Q: The surface this binder covers is a patch of strands and loops on a DUF4352 domain-containing protein, taking in both ends of the chain shown here.

The target sequence is: MLMVGTVGPFTAVDGSDESVSTKMRVSVRSAKYMSAAELGASHEPKRGQYVVLTLTIKNVGNETGRFSPYGAMRCQDGAGARDCTTRESVGGRDVDRQYAPGQSVTGSVVLDVVRRGGTVTYFDAPGRPSFTVLLPS

The starting binder, an 88-residue minibinder, is: SREEELEAKLRAVAEEVKAAFPEIASLSVKRYEEGFAAELVMKDGTKIFLPIQKGRPDVIIILVNFKLAEAKSPEEYVEKVRELLAKQ

A model of the two together, with the target as the first chain:
Amino acid sequence: MLMVGTVGPFTAVDGSDESVSTKMRVSVRSAKYMSAAELGASHEPKRGQYVVLTLTIKNVGNETGRFSPYGAMRCQDGAGARDCTTRESVGGRDVDRQYAPGQSVTGSVVLDVVRRGGTVTYFDAPGRPSFTVLLPS
Amino acid sequence: SREEELEAKLRAVAEEVKAAFPEIASLSVKRYEEGFAAELVMKDGTKIFLPIQKGRPDVIIILVNFKLAEAKSPEEYVEKVRELLAKQ
């Protein structure tokens, strides 16, 4: 489990060859609740509010690895769990990509959450949880 | 201080959970910007995380194998840990 300001490992597979994997590092730089107006989004959040999760993703292993957050992150609170990814963007670099050995990218994922708090979990395959971030309250 | 009280509350909860489950081999508590988190590690390597947040000091979050529960009263701590352990 990770909190804002902490770092943790996860394993990524090569986007072209699932038998190839590499050690990754995720750093949780910030998690901020934002309105649609603050994001410049044309749509209101469907579940309640946006949270902008800023991550640094680094490949610390010797093989290529894919980080693919869209459609692969689930938010959870006391009421249940749900897919919370959006197509919204805050600009900057895209963390959703393949990573060569040593490559590091800092960027944001925009989530649509029901309420403040709870967790978000990244799945590196259907049914395979990878890492969890505790969201600010 | 309020932070010392929050840490003491979390340590007491974590010790109660450790005492209730003989399979728990270790306990550590770490501070972070928004509060404190206890990590309990079972003999089989299973991790139980118990964060408490300054903004929600009356709630203990329980995370086991990527499943979440919230406990608001002392009566809930051990039972919700038991429930989450049983789901794996």
């Amino acid at each position: 489990m990770l909190m804002v300001g902490t770092v943790g490992p996860f394993t990524a597979v090569d986007g072209s060859d699932e038998s190839v994997s590499t050690k990754m590092r995720v750093s949780v730089r910030s998690a901020k609740y934002m309105s649609a107006a603050e994001l410049g989004a044309s749509h209101e959040p469907k579940r309640g509010q946006y949270v902008v999760l800023t991550l640094t993703i680094k490949n610390v292993g010797n093989e290529t690895g894919r980080f693919s957050p869209y459609g692969a992150m689930r938010c959870q609170d006391g009421a249940g769990a749900r897919d919370c990814t959006t197509r919204e963007s805050v600009g900057g670099r895209d963390v959703d990509r393949q990573y060569a050995p040593g490559q590091s990218v800092t960027g944001s994922v925009v989530l649509d959450v029901v309420r403040r708090g709870g967790t978000v979990t990244y799945f590196d395959a259907p049914g395979r949880p990878s890492f969890t971030v505790l969201l600010p309250s | 201080s309020r932070e010392e009280e929050l840490e003491a509350k979390l340590r007491a909860v974590a010790e109660e959970v450790k005492a209730a489950f003989p399979e728990i081999a270790s306990l550590s508590v770490k501070r972070y910007e928004e509060g404190f988190a206890a990590e309990l590690v079972m003999k089989d390597g299973t991790k139980i995380f118990l964060p408490i947040q300054k903004g929600r000091p009356d709630v203990i979050i329980i995370l086991v194998n990527f499943k979440l529960a919230e406990a608001k009263s002392p009566e809930e701590y051990v039972e919700k840990v038991r429930e989450l352990l049983a789901k794996q």

How should I read what follows?

A: All structures and outcomes here are computed predictions, not laboratory measurements. Each step edits the binder and is compared with the best design so far.

Q: The first edit is L63S. The binder's Leu63, on its fourth strand, rests against target Met1 and Thr132. What happens?

A: Predicted binding is weaker. Serine still reaches Met1 but loses Thr132, and binder Leu68 loses target Gly118. A small polar side chain probably covers this spot less well than leucine. The starting design stays.

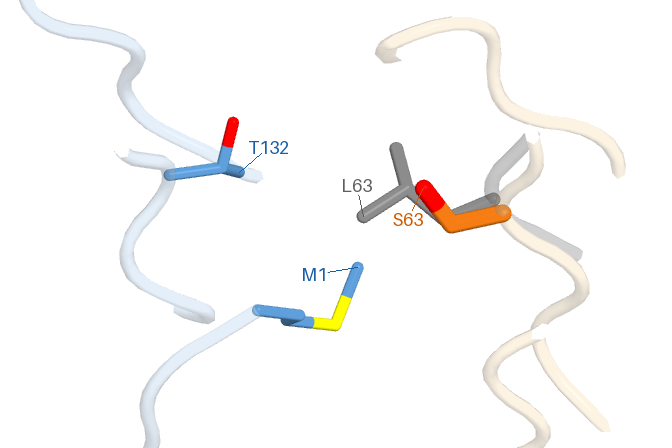
L63S beside target Met1 and Thr132, with the old side chain in gray, the new one in orange and target residues in blue. Each close-up shows one of several predicted models, with close polar atoms joined by dashes; a bond that most other predictions lack is treated as absent in the text.

Q: Next come R56D, L63E and L68S. Binder Arg56 touches target Ser137, and Leu63 touches Met1 and Thr132. Leu68 lies against target Gln76, Asp77, Gly118 and Thr119, and its backbone hydrogen-bonds to Gln76.

A: This variant underperforms badly in silico and is dropped. It cannot be placed reliably on the target. Trading two leucines for polar residues may remove too much hydrophobic surface, but the charge reversal at 56 could also contribute.

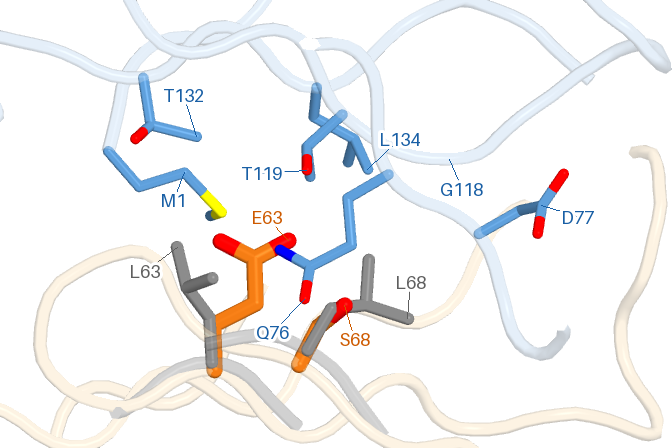
L68S and L63E, laid onto the earlier design's pose, near target Met1, Gln76, Asp77, Thr119 and Thr132.

Q: What about L63I, F66P and K67L? Besides Leu63, these replace the binder's Phe66, which contacts target Thr121 and Pro129 and makes a backbone hydrogen bond to Gln76, and Lys67, which grazes Gln76.

A: The set is predicted to be very damaging, and no trustworthy complex emerges. Proline lacks both an aromatic ring and a backbone NH, and could reshape the loop, though its effect is not separated from the others.

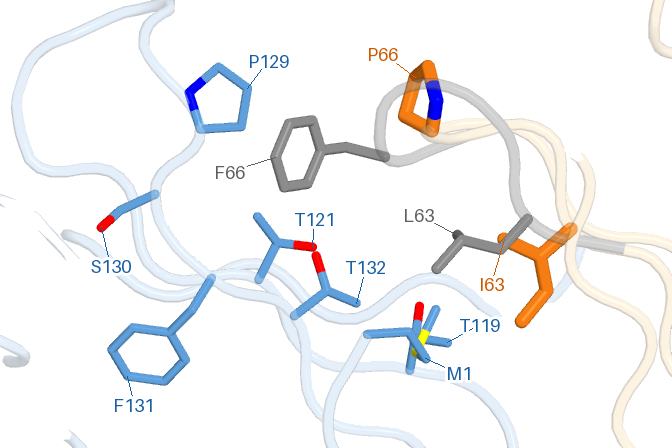
F66P and L63I with target Met1, Thr121, Pro129, Phe131 and Thr132.

Q: And P51I alone? The binder's Pro51, on its third strand, sits against target Met1 and Leu134.

A: It is a poorer predicted binder. Isoleucine touches the same residues, so the contacts do not explain the loss. Proline's compact ring may simply fit better.

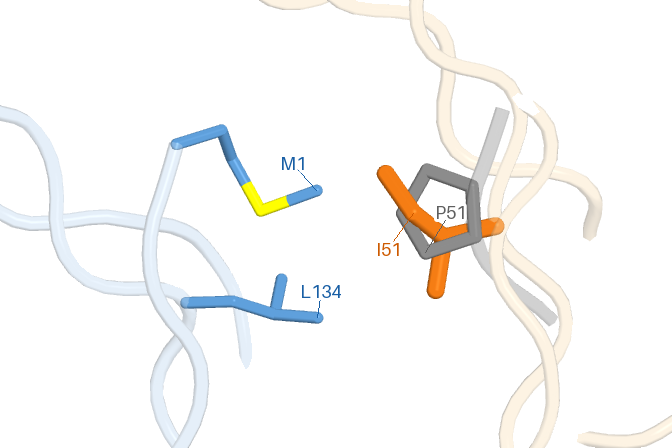
P51I next to target Met1 and Leu134.

Q: The next step combines Q53F, L63E and F66D. Binder Gln53 hydrogen-bonds to the backbone of target Leu135 and touches Ser137, while Leu63 and Phe66 have the contacts already described.

A: These edits are predicted to weaken binding, and the binder adopts a different pose. Phe53 now meets target Gly71, Ala72, Phe123, Ala125 and Pro126. Glu63 and Asp66 hydrogen-bond near target Asp14, but Glu63 sits close to the like charges of both aspartates. Removing so many original contacts probably disfavors the old pose.

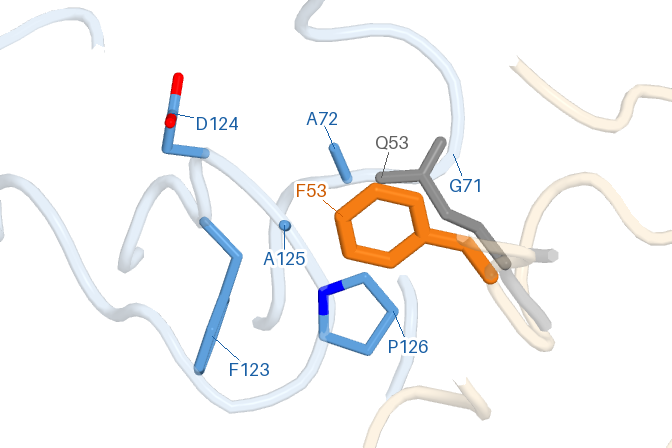
Q53F, with the old binder laid onto the new pose, among target Gly71, Ala72, Phe123, Ala125 and Pro126.

Q: How do S28R, F49Y and G55E fare? In the binder, Ser28 has no steady target contact, Phe49 leans on target Met1, and Gly55 skims target Ser137.

A: Predicted binding is much weaker, although the contacts look unchanged and offer no explanation. Glycine permits loop shapes that glutamate adopts less easily, which is one possible cause.

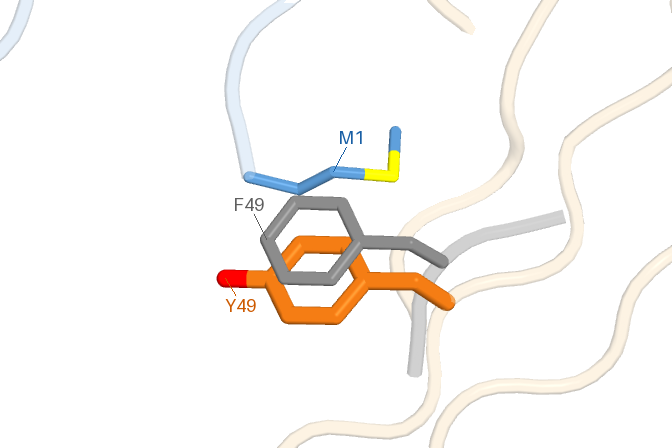
F49Y alongside target Met1.

Q: Now take F49W, I61L and E70L. Binder Phe49 contacts target Met1, while Ile61 and Glu70 only brush target Leu134 and Gly78, respectively.

A: This variant outperforms the start in silico and becomes the best design so far. Trp49 keeps Met1, Leu61 lightly touches Gly118 and Leu134, and Leu70 lightly touches Asp77 and Gly78. Removing a negative charge near target Asp77 might help, but this step cannot assign the credit.

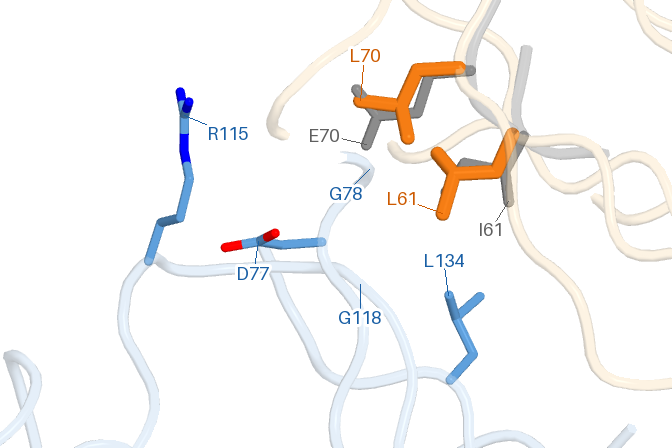
E70L and I61L near target Asp77, Gly78, Arg115, Gly118 and Leu134.

Q: On that design, what do E33H, L61M and L68F do? Binder Glu33 has no lasting target contact, Leu61 grazes Gly118 and Leu134, and Leu68 lies by Gln76, Asp77, Gly118 and Thr119.

A: They are predicted to weaken binding sharply. Met61 presses more closely on target Gly118 and Leu134, and binder Leu70 on Gly78. Phe68 exchanges Gly118 for Gly78 and loses the backbone hydrogen bond to Gln76. The bulkier ring may push the strand out of position, so closer contact elsewhere need not mean a better fit.

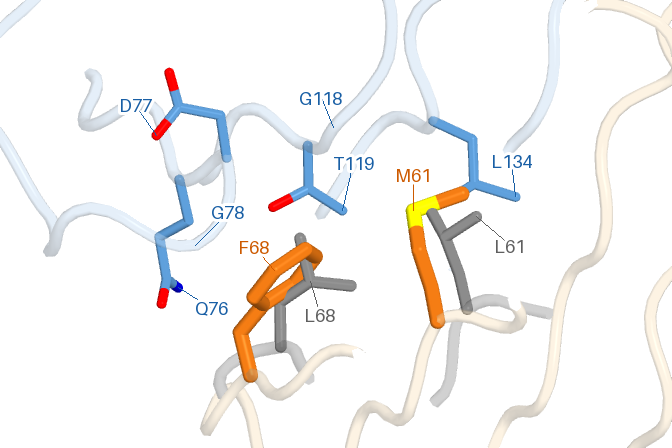
L68F and L61M with target Gln76, Asp77, Gly78, Gly118, Thr119 and Leu134.

Q: What of L63Y, F66H and L70A? Binder Leu63 still meets target Met1 and Thr132. Phe66 now lies along Pro129, Ser130 and Phe131 while bonding to Gln76, and Leu70 skims Asp77 and Gly78.

A: The result is a poorer predicted binder, in another pose. Tyr63 contacts and hydrogen-bonds to target Arg128, the Ala70 backbone bonds to target Ser19, and His66 finds no steady partner. As before, replacing Leu63 and Phe66 together accompanies a move, suggesting that they help set the orientation.

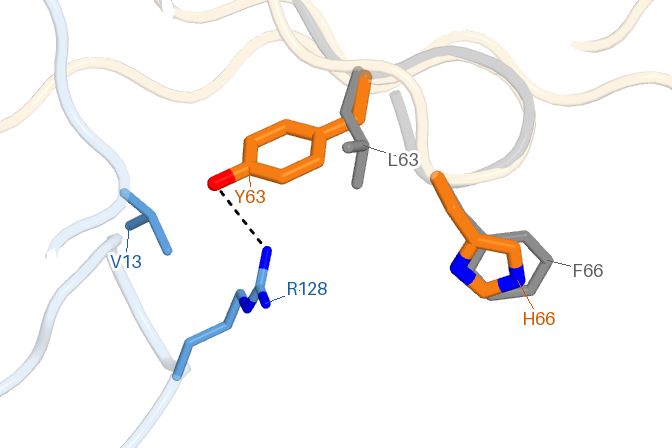
F66H and L63Y, with the old binder laid onto the new pose, near target Val13 and Arg128.

Q: Then there are P51I, Q53L and L68F. These binder positions meet, in turn, target Met1 and Leu134, Leu135 and Ser137, and the patch around Gln76.

A: In silico this underperforms by a wide margin, with no dependable placement. P51I was already unfavorable alone, and leucine at 53 cannot make glutamine's side-chain hydrogen bonds, so several losses may add up.

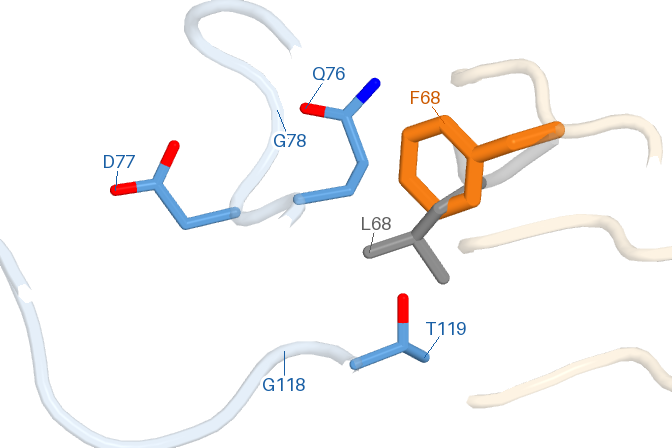
L68F beside target Gln76, Asp77, Gly78, Gly118 and Thr119.

Q: What does A37R do? The binder's Ala37, on its second strand, only just reaches target Met1 and Met3.

A: Predicted binding is weaker. Arginine makes fuller contact with both methionines, but a long charged side chain probably suits this hydrophobic spot poorly.

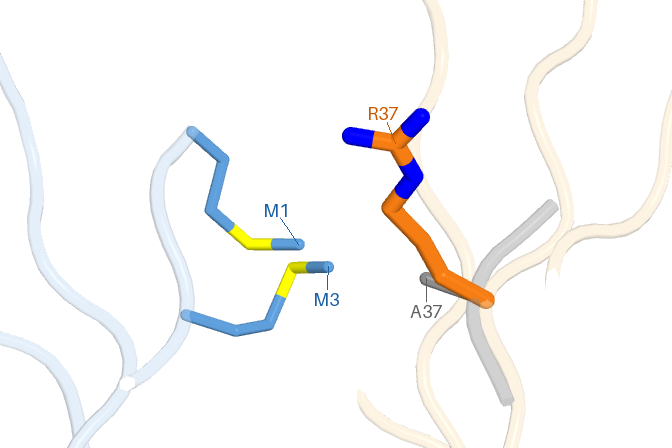
A37R near target Met1 and Met3.

Q: And W49F, which returns the binder's Trp49, lying against target Met1, to the original residue?

A: It is predicted to be tolerated, with essentially no change, and Trp49 stays. Phenylalanine still covers Met1, though binder Phe66 loses target Phe131. The earlier gain therefore probably came from I61L, E70L or both.

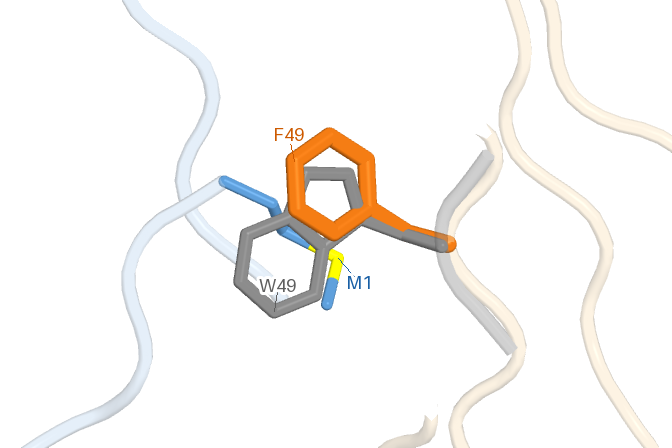
W49F against target Met1.

Q: Suppose W49F comes with G55E and L61I. Binder Trp49 meets target Met1, Gly55 grazes Ser137, and Leu61 grazes Gly118 and Leu134.

A: That is a far poorer predicted binder. The contacts barely change, apart from Ile61 losing the light touch on Gly118. W49F was neutral alone and Ile61 was present at the start, so suspicion falls on G55E. Both variants carrying it fare very poorly, although neither isolates it.

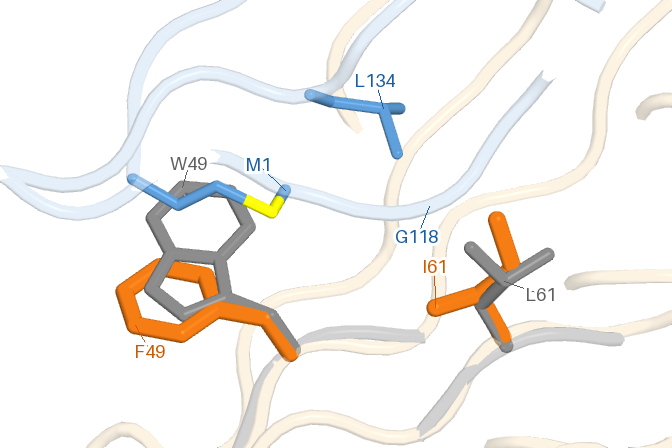
W49F and L61I with target Met1, Gly118 and Leu134.

Q: Consider L63V, L68S and L70Q. The binder's Leu63 touches target Met1 and Thr132, Leu68 covers the Gln76 patch, and Leu70 brushes Asp77 and Gly78.

A: Predicted binding is far weaker. Val63 loses Thr132. Ser68 keeps the backbone bond to Gln76 and gains a hydrogen bond to Thr119, but its side chain rests only on Thr119. Gln70 bonds to the Asp77 backbone, and binder Phe66 adds a backbone bond to target Thr121. The new hydrogen bonds apparently cannot replace the lost hydrophobic coverage.

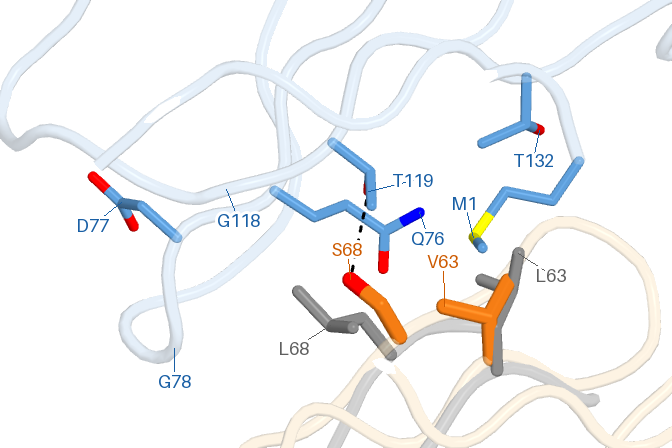
L68S and L63V near target Met1, Gln76, Asp77, Thr119 and Thr132.

Q: How about Y32W? The binder's Tyr32, on its first strand, lies against target Met3 and Leu134.

A: This edit is predicted to strengthen binding and is carried forward. Tryptophan keeps both partners, probably covering them better with its larger ring. Binder Gln53 gains contact with target Leu134 and Pro136, plus a hydrogen bond to the Ser137 backbone. Binder Glu34 loses Pro136 and Leu68 loses Gly118, suggesting that the interface settles a little differently.

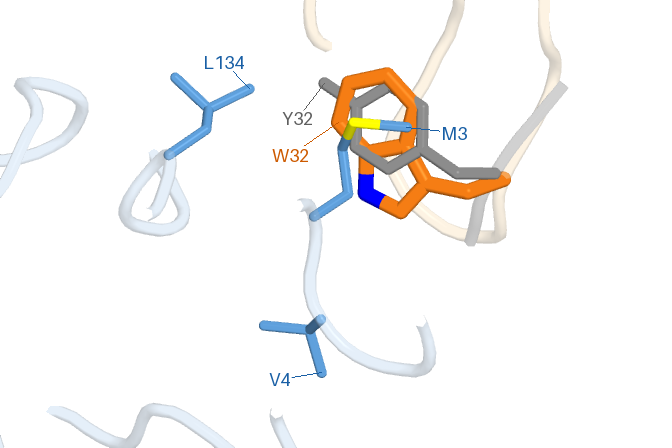
Y32W beside target Met3, Val4 and Leu134.

Q: What happens with K67F? The binder's Lys67, on its fifth strand, makes only glancing contact with target Gln76.

A: It is predicted to be severely damaging and is not kept. No reliable pose is found, and the old contact is too slight to explain that. A ring here might disturb the flanking Phe66 and Leu68, which both bond to Gln76. The earlier variant with leucine at 67 also lacked a reliable pose, though it had other edits.

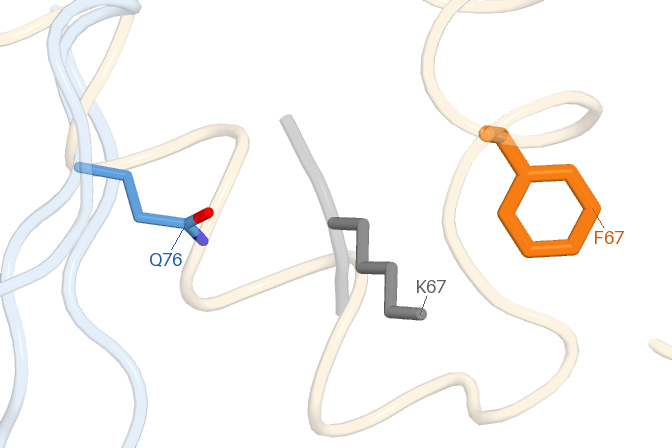
K67F, laid onto the earlier design's pose, near target Gln76.

Q: Which design is best overall?

A: The one carrying Y32W, F49W, I61L and E70L. It is a far better predicted binder than the start, and its interface is modelled with confidence.

Its sequence is: SREEELEAKLRAVAEEVKAAFPEIASLSVKRWEEGFAAELVMKDGTKIWLPIQKGRPDVILILVNFKLALAKSPEEYVEKVRELLAKQ

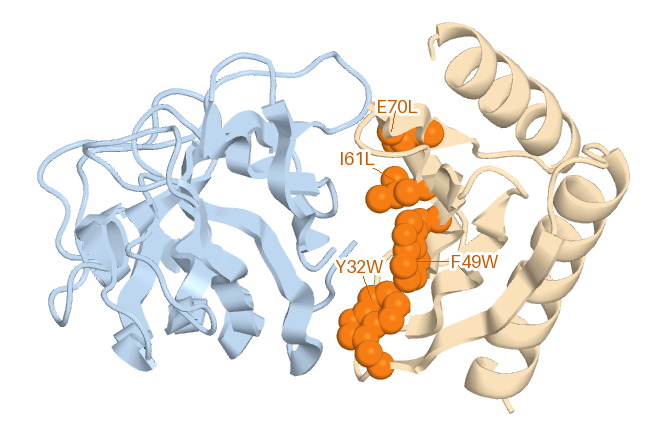
The whole final complex, with the target in pale blue, the binder in pale orange and side chains that differ from the start as orange spheres.

Q: So what does this target want from a binder?

A: The predictions favor hydrophobic cover over target Met1, Met3, Thr132 and Leu134. The binder supplies it with tryptophan at 32, tryptophan or phenylalanine at 49, compact proline at 51 and leucine at 63. Polar Gln53 complements these by hydrogen-bonding to the target backbone at Leu135 and Ser137.

Binder Phe66 and Leu68 form another anchor, both bonding through their backbones to target Gln76. The aromatic ring covers target Thr121 and Pro129 through Phe131, while the leucine meets Gln76 and Asp77. Leucines at binder positions 61 and 70 are favored as a pair, with their separate contributions unknown.

The predictions argue against serine at 63, isoleucine at 51, arginine at 37 and phenylalanine in place of Lys67. Less certainly, because the edits came in groups, they also discourage glutamate at 55 and replacing Gln53, Phe66 or Leu68. Extra contacts and hydrogen bonds do not by themselves make a better predicted binder.